A phenylalanine on a helix, surrounded by charged and polar side chains, marks the site examined here. It belongs to the target, a YpoC family protein from Ectobacillus, whose sequence below may represent a single domain.

Target: MKIKVPTAFQVSPFVKEELVYDETSIEYTIQNGYFTYDILKGQNIAAYEPWLDIEHAIPLILESWKANKPSISHLFKERKRDAAQPLMVHYTAHYLSSLYWLNGLYVRTPQLAILNINTLLNKPINIEERFAFIINRPGHYHSFIQLIQLYEELEKLFATIKIKKKRPSL

Starting minibinder, 83 residues: DEFVTEEDVDEIIETMVAIYEQLGRTEQRLYNLVSFLIAMFRGDEEAYALVEKKLREGAGVEGEIYELFYEEFLKLLAEARAQ

Modelled complex:
Amino acid sequence: MKIKVPTAFQVSPFVKEELVYDETSIEYTIQNGYFTYDILKGQNIAAYEPWLDIEHAIPLILESWKANKPSISHLFKERKRDAAQPLMVHYTAHYLSSLYWLNGLYVRTPQLAILNINTLLNKPINIEERFAFIINRPGHYHSFIQLIQLYEELEKLFATIKIKKKRPSL
Amino acid sequence: DEFVTEEDVDEIIETMVAIYEQLGRTEQRLYNLVSFLIAMFRGDEEAYALVEKKLREGAGVEGEIYELFYEEFLKLLAEARAQ
Repeated sequence: MKIKVPTAFQVSPFVKEELVYDETSIEYTIQNGYFTYDILKGQNIAAYEPWLDIEHAIPLILESWKANKPSISHLFKERKRDAAQPLMVHYTAHYLSSLYWLNGLYVRTPQLAILNINTLLNKPINIEERFAFIINRPGHYHSFIQLIQLYEELEKLFATIKIKKKRPSL
Repeated sequence: DEFVTEEDVDEIIETMVAIYEQLGRTEQRLYNLVSFLIAMFRGDEEAYALVEKKLREGAGVEGEIYELFYEEFLKLLAEARAQ
């Protein structure tokens, strides 16, 4: 199935012509593209909703990140910024979706001025500045260092949210 | 482990200026950007000195950031060194 990327998602560095959506594979759809389920929701197309199933969806993203982080690290060590950039964009988009899904939300747009990322209940410190830095310079080594830190913090946040679901706070 | 080059610092400063302009020129934004910058270099005193020099010597927005930031930069750096 081909779904056009809406104008709201045609925002540098994430600009894409079409999404990849496999109705038979949540894993393929999550790992081989980005923003797919967020876009489907915003278009009122019935599909899987990762924000309602974070215990399945978030590990798929974390698994993909951990599998590909060494390749990105290698590209930066060899100063191959241009080759690193599409991978950085891919995993930065995954990060943004994951952060919103953990808050029970979906990404309506990656535009900084509209995103209002600081309004999220569960978020890292300085998330708006850190995310803005990465999307302004996705091929920069320090953007990669920040992305690593954000994924480490995401994993901790995920663990905390899972504990709260099992033992609701009084 | 990658050492910080002068070109890297120039790109970082350009990006911070762009974020400051994009997301609003407020004191809270400046504080957040300085805090992020200090955390980015993780106590690398040579990187801190180079950043300070580039902001101090910069024209326009860089100099504005330096003038607003000097006391906040020193405060945040002292807090970072205490940890």

All structures and outcomes here are model predictions, untested by experiment.

The binder lays two helices across this phenylalanine, target Phe133, touching it with Ile12, Thr15 and Ile19 from helix 1 and Phe36 and Met40 from helix 2. Around them, binder Asp8 and Glu11 pair with target Arg81, binder Glu14 with target Arg137, and binder Arg29 with target Glu128 and Glu129. Each trial edits the best binder so far, called the template, and is compared with it.

Trial 1 is T15F/I19V/L33N, and predicted affinity falls sharply. In the template, Thr15 hydrogen-bonds to target Arg137, Ile19 rests on target Ala132 and Phe133, and Leu33 lies against target Glu129. The variant cannot be placed reliably on the target. Lost hydrogen bonding, crowding and poorer packing are all plausible causes, but the edits cannot be separated.

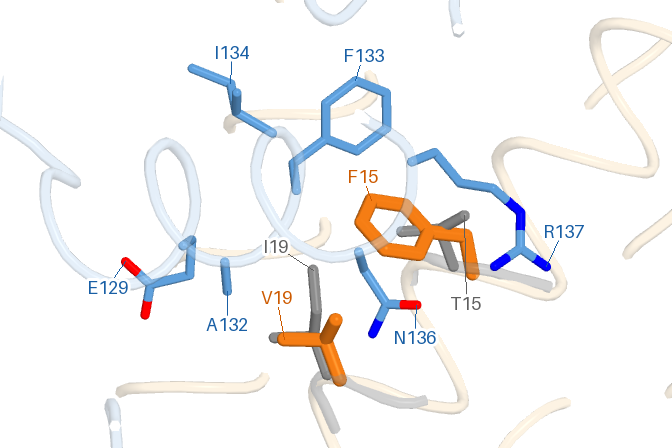
T15F and I19V near target Ala132, Phe133, Asn136 and Arg137, with old side chains gray, new ones orange and target residues blue. In every panel, a dashed line is a polar contact in that particular model; a bond that most other predictions lack is treated as absent in the text.

If E11D is made, as in trial 2, binding is likely to be much better. Binder Glu11 reaches from helix 1 to target Arg81, Arg137 and His140. The shorter aspartate gives up Arg81 and His140 and forms a salt bridge with Arg137. Elsewhere, binder Met16 gains contact with target Phe133, and binder Phe36 with target Glu129, so the benefit may come partly from how the helices settle. This design becomes the template.

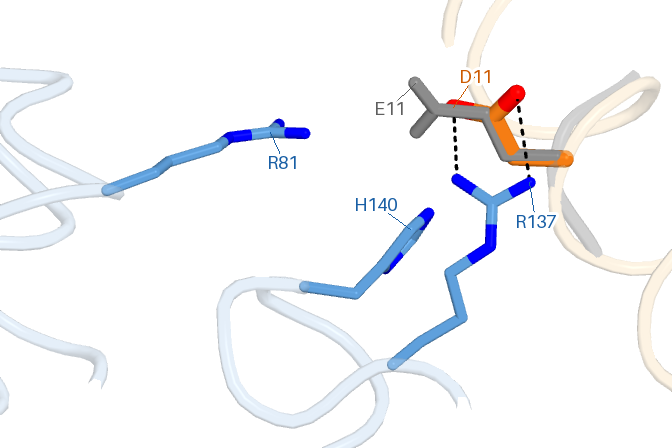
E11D with target Arg81, Arg137 and His140.

Following I12M/R29D/F36R in trial 3, modelled binding is greatly reduced. No dependable complex emerges, so only the old contacts can guide us. R29D puts an acid where the binder paired with target Glu128 and Glu129, while F36R and I12M alter the hydrophobic cover of target Phe133. Charge repulsion and disrupted packing may both contribute.

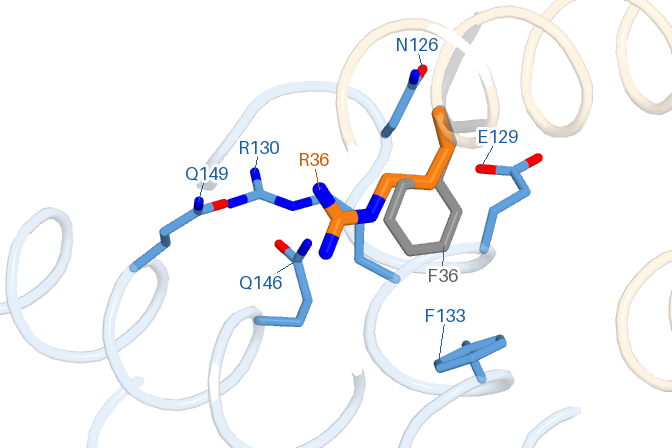
F36R, laid onto the earlier design's pose, with target Glu129, Arg130, Phe133 and Gln146.

The computed verdict on trial 4, T15I/L33M/F36H, is much worse binding. Binder Ile15 keeps the threonine's neighbours but has no hydroxyl to bond with target Arg137, and Met33 still touches target Glu129. Binder His36 hydrogen-bonds to target Gln146 but loses the phenylalanine's broad packing. The salt bridges from binder Asp11 and Glu14 to Arg137 also vanish, leaving several possible causes.

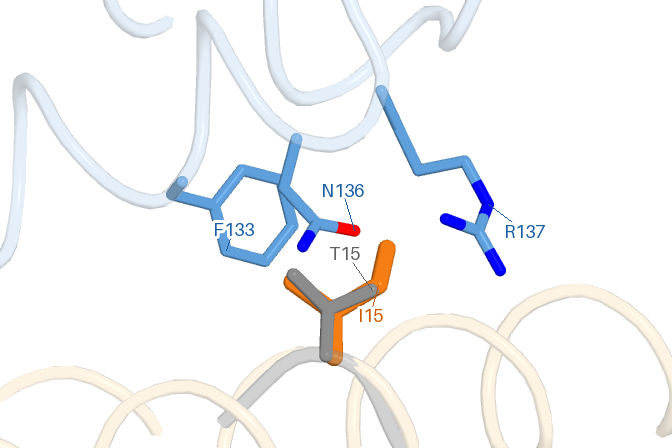
T15I beside target Phe133, Asn136 and Arg137.

With R29L in trial 5, the binder is predicted to hold the target far less firmly. Leucine at this helix 2 position still touches target Glu129 but cannot form the arginine's salt bridges with Glu128 and Glu129. The backbone hydrogen bond between binder Asn32 and target Asn126 goes too. As a single edit, this is good evidence that the acidic patch favors a positive partner.

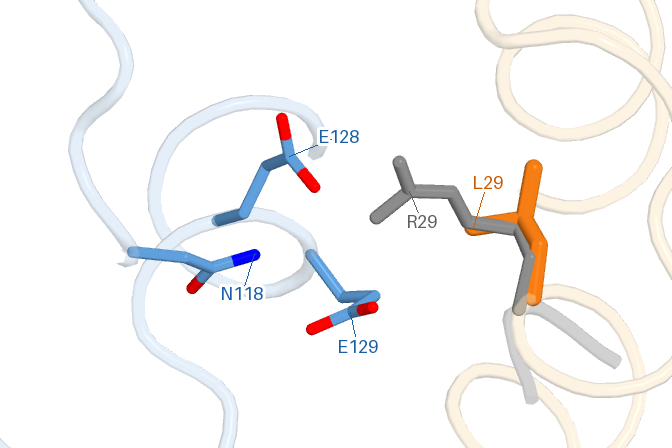
R29L with target Asn118, Glu128 and Glu129.

In trial 6, L23N, computed affinity decreases steeply. Binder Leu23, on helix 1, sits against target Leu112 and Glu128, whereas asparagine only grazes Leu112 and Ala132. Binder Glu14 also loses its pairing with target Arg137. A short polar amide is probably a poor substitute for the hydrophobic contact between leucines.

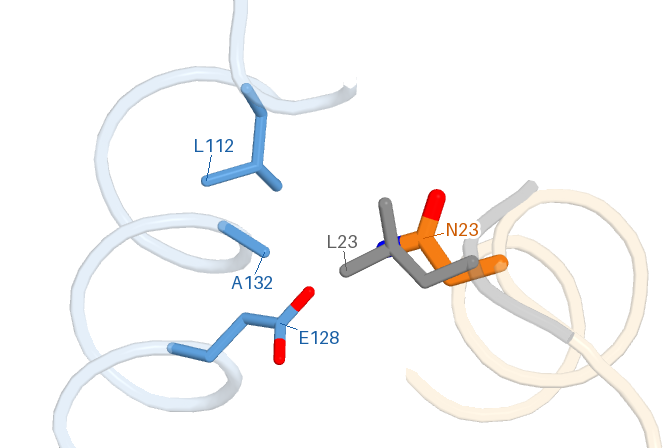
L23N near target Leu112, Glu128 and Ala132.

If D1S/E2Y/E14N is made, as in trial 7, binding is likely to be comparable. In the binder's opening loop, position 1 has no lasting contact either way. Binder Tyr2 trades a salt bridge with target Arg79 for packing against Arg79 and Tyr141 and a hydrogen bond to Arg81. Binder Asn14 loses the bridge to target Arg137. These changes either matter little or cancel, and the template stays.

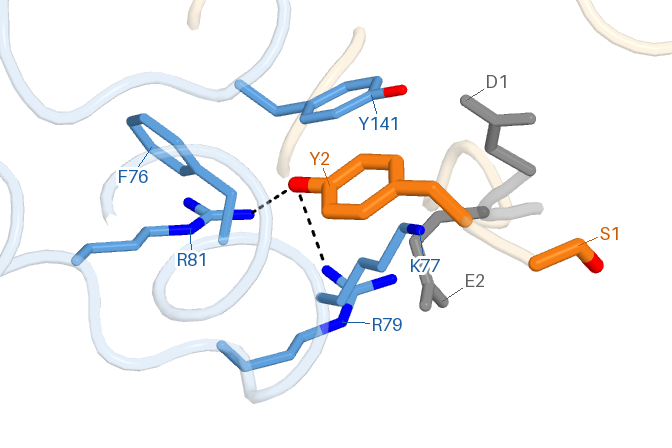
E2Y and D1S with target Arg79, Arg81 and Tyr141.

Following D8N/S35A/F36Y in trial 8, predicted binding is much weaker. Neutral Asn8 on binder helix 1 loses the salt bridge to target Arg81 and touches His142, where binder Phe3 also arrives and Phe41 drops away. Binder Ala35, like the serine, only brushes target Asn126. Binder Tyr36 gains a hydrogen bond to target Gln146 but leaves Glu129. The lost charge and the added hydroxyl are both suspects.

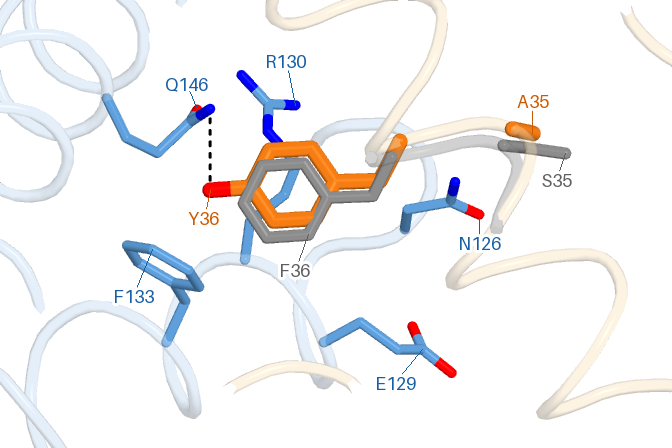
F36Y and S35A with target Asn126, Arg130, Phe133 and Gln146.

For trial 9, N32Y, the modelled verdict is a large loss of binding. Asn32 on binder helix 2 makes a backbone hydrogen bond with target Asn126 and a hydrogen bond with Glu129. Tyrosine lies against both residues but bonds to neither. Extra surface apparently cannot replace the small amide's polar fit.

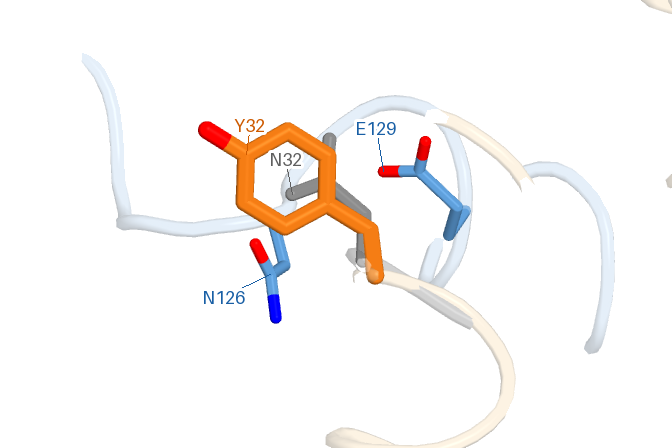
N32Y beside target Asn126 and Glu129.

With D8E/R29H/F41S in trial 10, the binder is expected to grip far less firmly. Its position on the target becomes uncertain. D8E lengthens the acid that paired with target Arg81, R29H offers target Glu128 and Glu129 a shorter, mostly neutral partner, and F41S removes the ring against target His142. The lost positive charge echoes trial 5, though it is not isolated here.

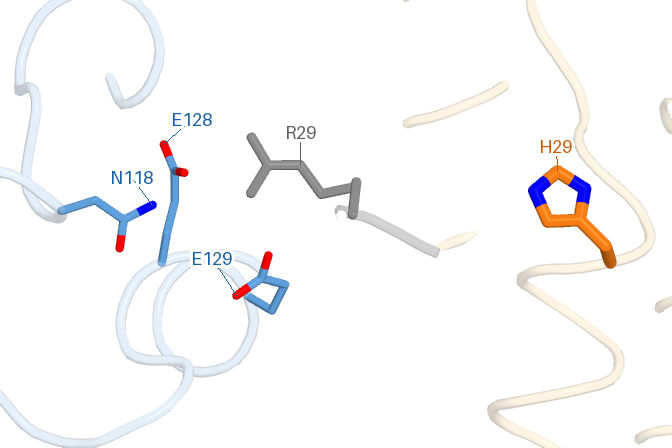
R29H, laid onto the earlier design's pose, with target Glu128 and Glu129.

Trial 11 is D1I/E2W/L33Y, and predicted affinity drops a long way. Binder Ile1 stays free of the target, Trp2 rests on target Arg79 and Tyr141 without the former salt bridge, and Tyr33 touches target Glu129 as leucine did. Binder Ile19 gains target Asn136, but binder Asn32 loses its bond to target Asn126 and Phe41 leaves target His142. Since trial 7 tolerates a ring at position 2, bulk at 33 may be disturbing helix 2.

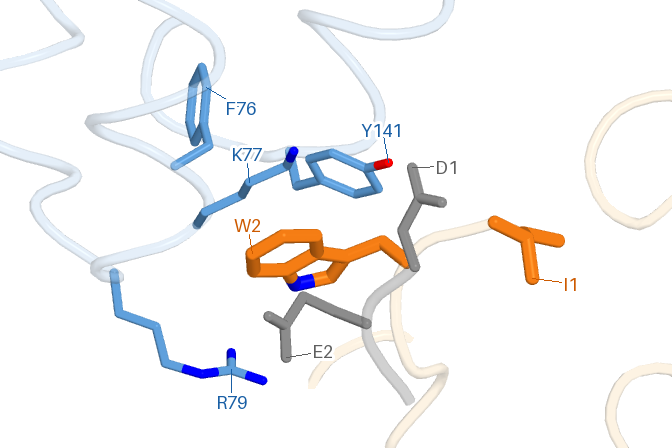
E2W and D1I near target Lys77, Arg79 and Tyr141.

If N32S is made, as in trial 12, binding is likely to be poorer. Binder Ser32 still touches target Glu129, but the hydrogen bonds to Glu129 and Asn126 are gone. The penalty is milder than with tyrosine. Both replacements carry a hydroxyl, which suggests that this position needs asparagine's particular reach and geometry.

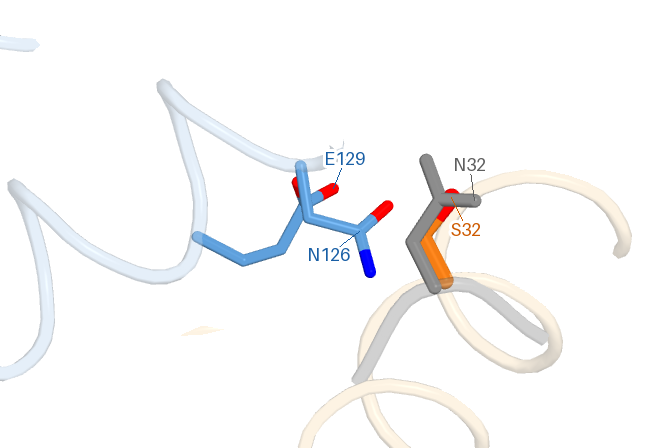
N32S beside target Asn126 and Glu129.

Following I12Y/T15Y/F41T in trial 13, computed binding is greatly reduced. Binder Tyr12 keeps target Phe133 but loses His140 and His142. Binder Tyr15 still hydrogen-bonds to target Arg137 but leaves Asn136, and Thr41 fails to keep the contact with target His142. Although binder Asp8 picks up His142, binder Asp11, Glu14 and Leu23 all lose contacts, as if the large rings displace helix 1.

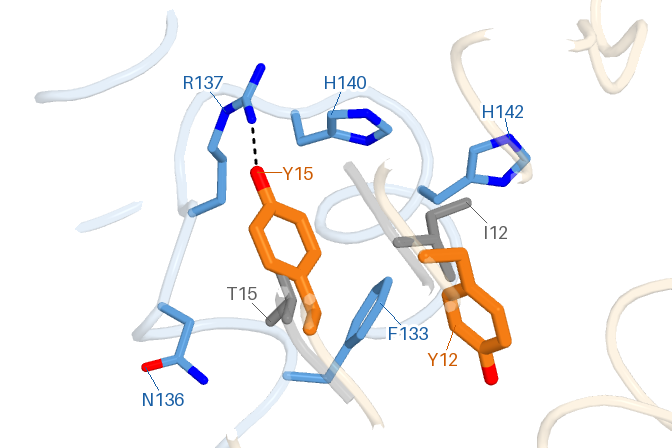
T15Y and I12Y with target Phe133, Arg137, His140 and His142.

The predicted verdict on trial 14, D8Y/I12L/M40L, is much weaker binding. Binder Tyr8 exchanges the salt bridge with target Arg81 for packing against His140 and His142 and hydrogen bonding to the latter. Binder Ile12 and Met40 each spanned target Phe133 and His142, but Leu12 retains only Phe133 and Leu40 only His142. Binder Glu14, Asn32 and Phe36 lose contacts as well. Both charge and side-chain shape may matter.

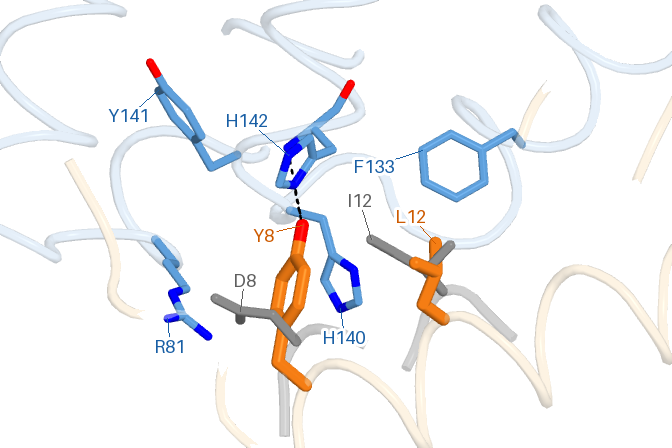
D8Y and I12L with target Arg81, Phe133, His140 and His142.

With V4I/L23I/F36Y in trial 15, the modelled hold on the target is far looser. Binder Ile4, in the loop, only skims target His142, as valine did, and Ile23 keeps target Leu112 and Glu128. As in trial 8, binder Tyr36 bonds to target Gln146 and leaves Glu129, while binder Phe41 loses His142. Binder Asn32 also loses its bond to target Asn126. The repetition casts suspicion on F36Y without isolating it.

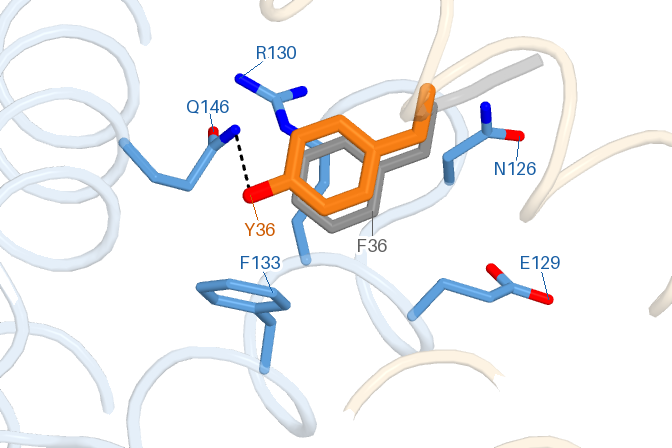
F36Y among target Glu129, Arg130, Phe133 and Gln146.

In trial 16, S35Y, predicted affinity is maintained. Serine and tyrosine alike make only glancing contact with target Asn126, so this helix 2 position probably has room to spare at the edge of the interface. The edit is not carried forward.

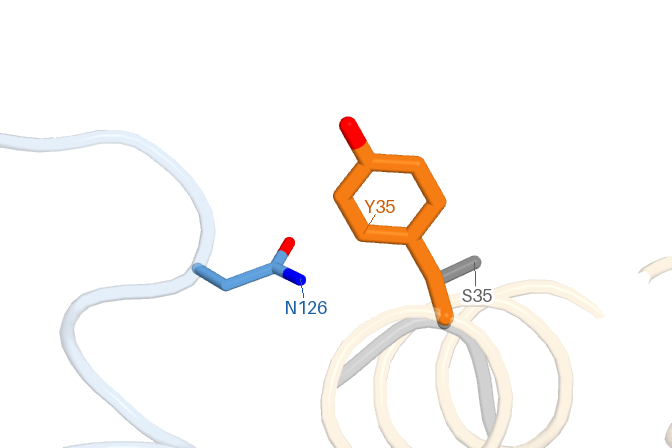
S35Y near target Asn126.

If E14Y is made, as in trial 17, binding is likely to be similar, and the template stays. Binder Tyr14 gives up the salt bridge to target Arg137 and finds no stable replacement. That bridge therefore seems dispensable, perhaps because binder Asp11 and Thr15 already engage Arg137. Its loss alone is unlikely to explain trials 4, 6, 13 and 14.

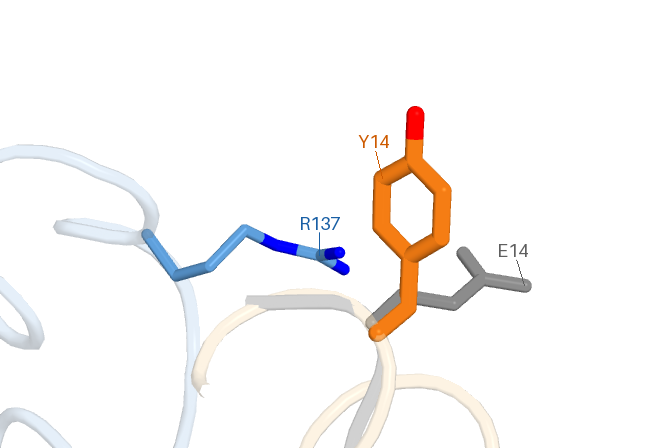
E14Y near target Arg137.

Following E2V/D11E/I12V in trial 18, predicted binding is enhanced. Binder Val2 drops the salt bridge with target Arg79 and settles against Lys77 and Tyr141. Arg79 now forms a backbone hydrogen bond with binder Phe3 and a salt bridge with binder Asp8, which also gains a backbone hydrogen bond with target His140. The restored binder Glu11 pairs with target Arg81 and Arg137 and hydrogen-bonds to His140, while binder Val12 releases His140 but keeps target Phe133 and His142. The valines may let the loop and helix 1 seat more closely, though no edit can be credited alone. Set beside trial 2, this suggests that the best acid length at position 11 may depend on its neighbours. All three edits are kept.

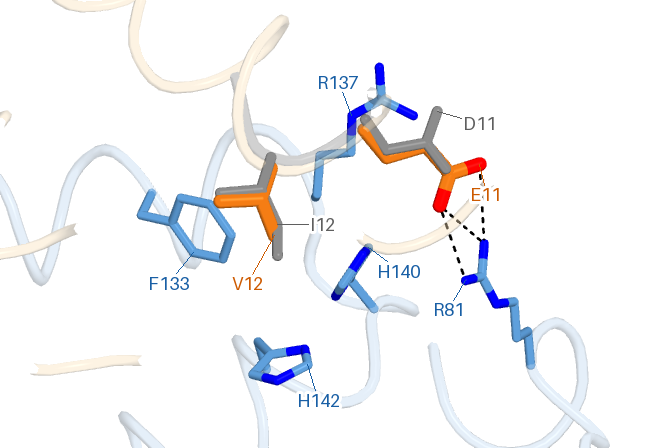
D11E and I12V with target Arg81, Phe133, Arg137, His140 and His142.

The trial 18 design is the best overall and is predicted to bind far better than the start. Because position 11 has returned to glutamate, the net change is just E2V/I12V.

Final binder: DVFVTEEDVDEVIETMVAIYEQLGRTEQRLYNLVSFLIAMFRGDEEAYALVEKKLREGAGVEGEIYELFYEEFLKLLAEARAQ

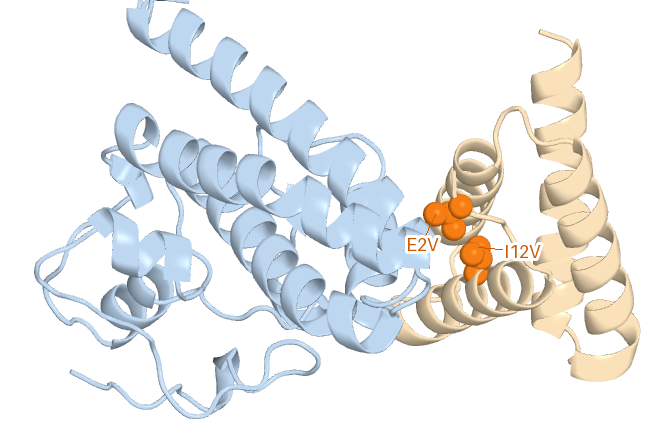
The whole final complex, with the target pale blue, the binder pale orange and side chains that differ from the start as orange spheres.

For this target, the predictions favor a closely fitted, largely hydrophobic core. Binder Val12, Thr15, Met16, Ile19, Phe36 and Met40 surround target Phe133, with binder Phe41 against target His142, Leu23 against target Leu112 and Leu33 against target Glu129. Designs with rings at binder positions 12, 15 or 33, or a more polar residue at 36 or 41, all fare poorly, although these edits always come with others.

Single edits give the clearest advice: keep a positive Arg29 facing target Glu128 and Glu129, the amide of Asn32 beside target Asn126 and Glu129, and hydrophobic Leu23. The predictions also favor acids at binder positions 8 and 11, facing target Arg79, Arg81 and Arg137, in combination with compact valines at 2 and 12. Binder positions 14 and 35 tolerate the changes tried alone. Avoid trading a fitted polar interaction at 29 or 32 for mere packing, or broad packing at 36 for a new hydrogen bond.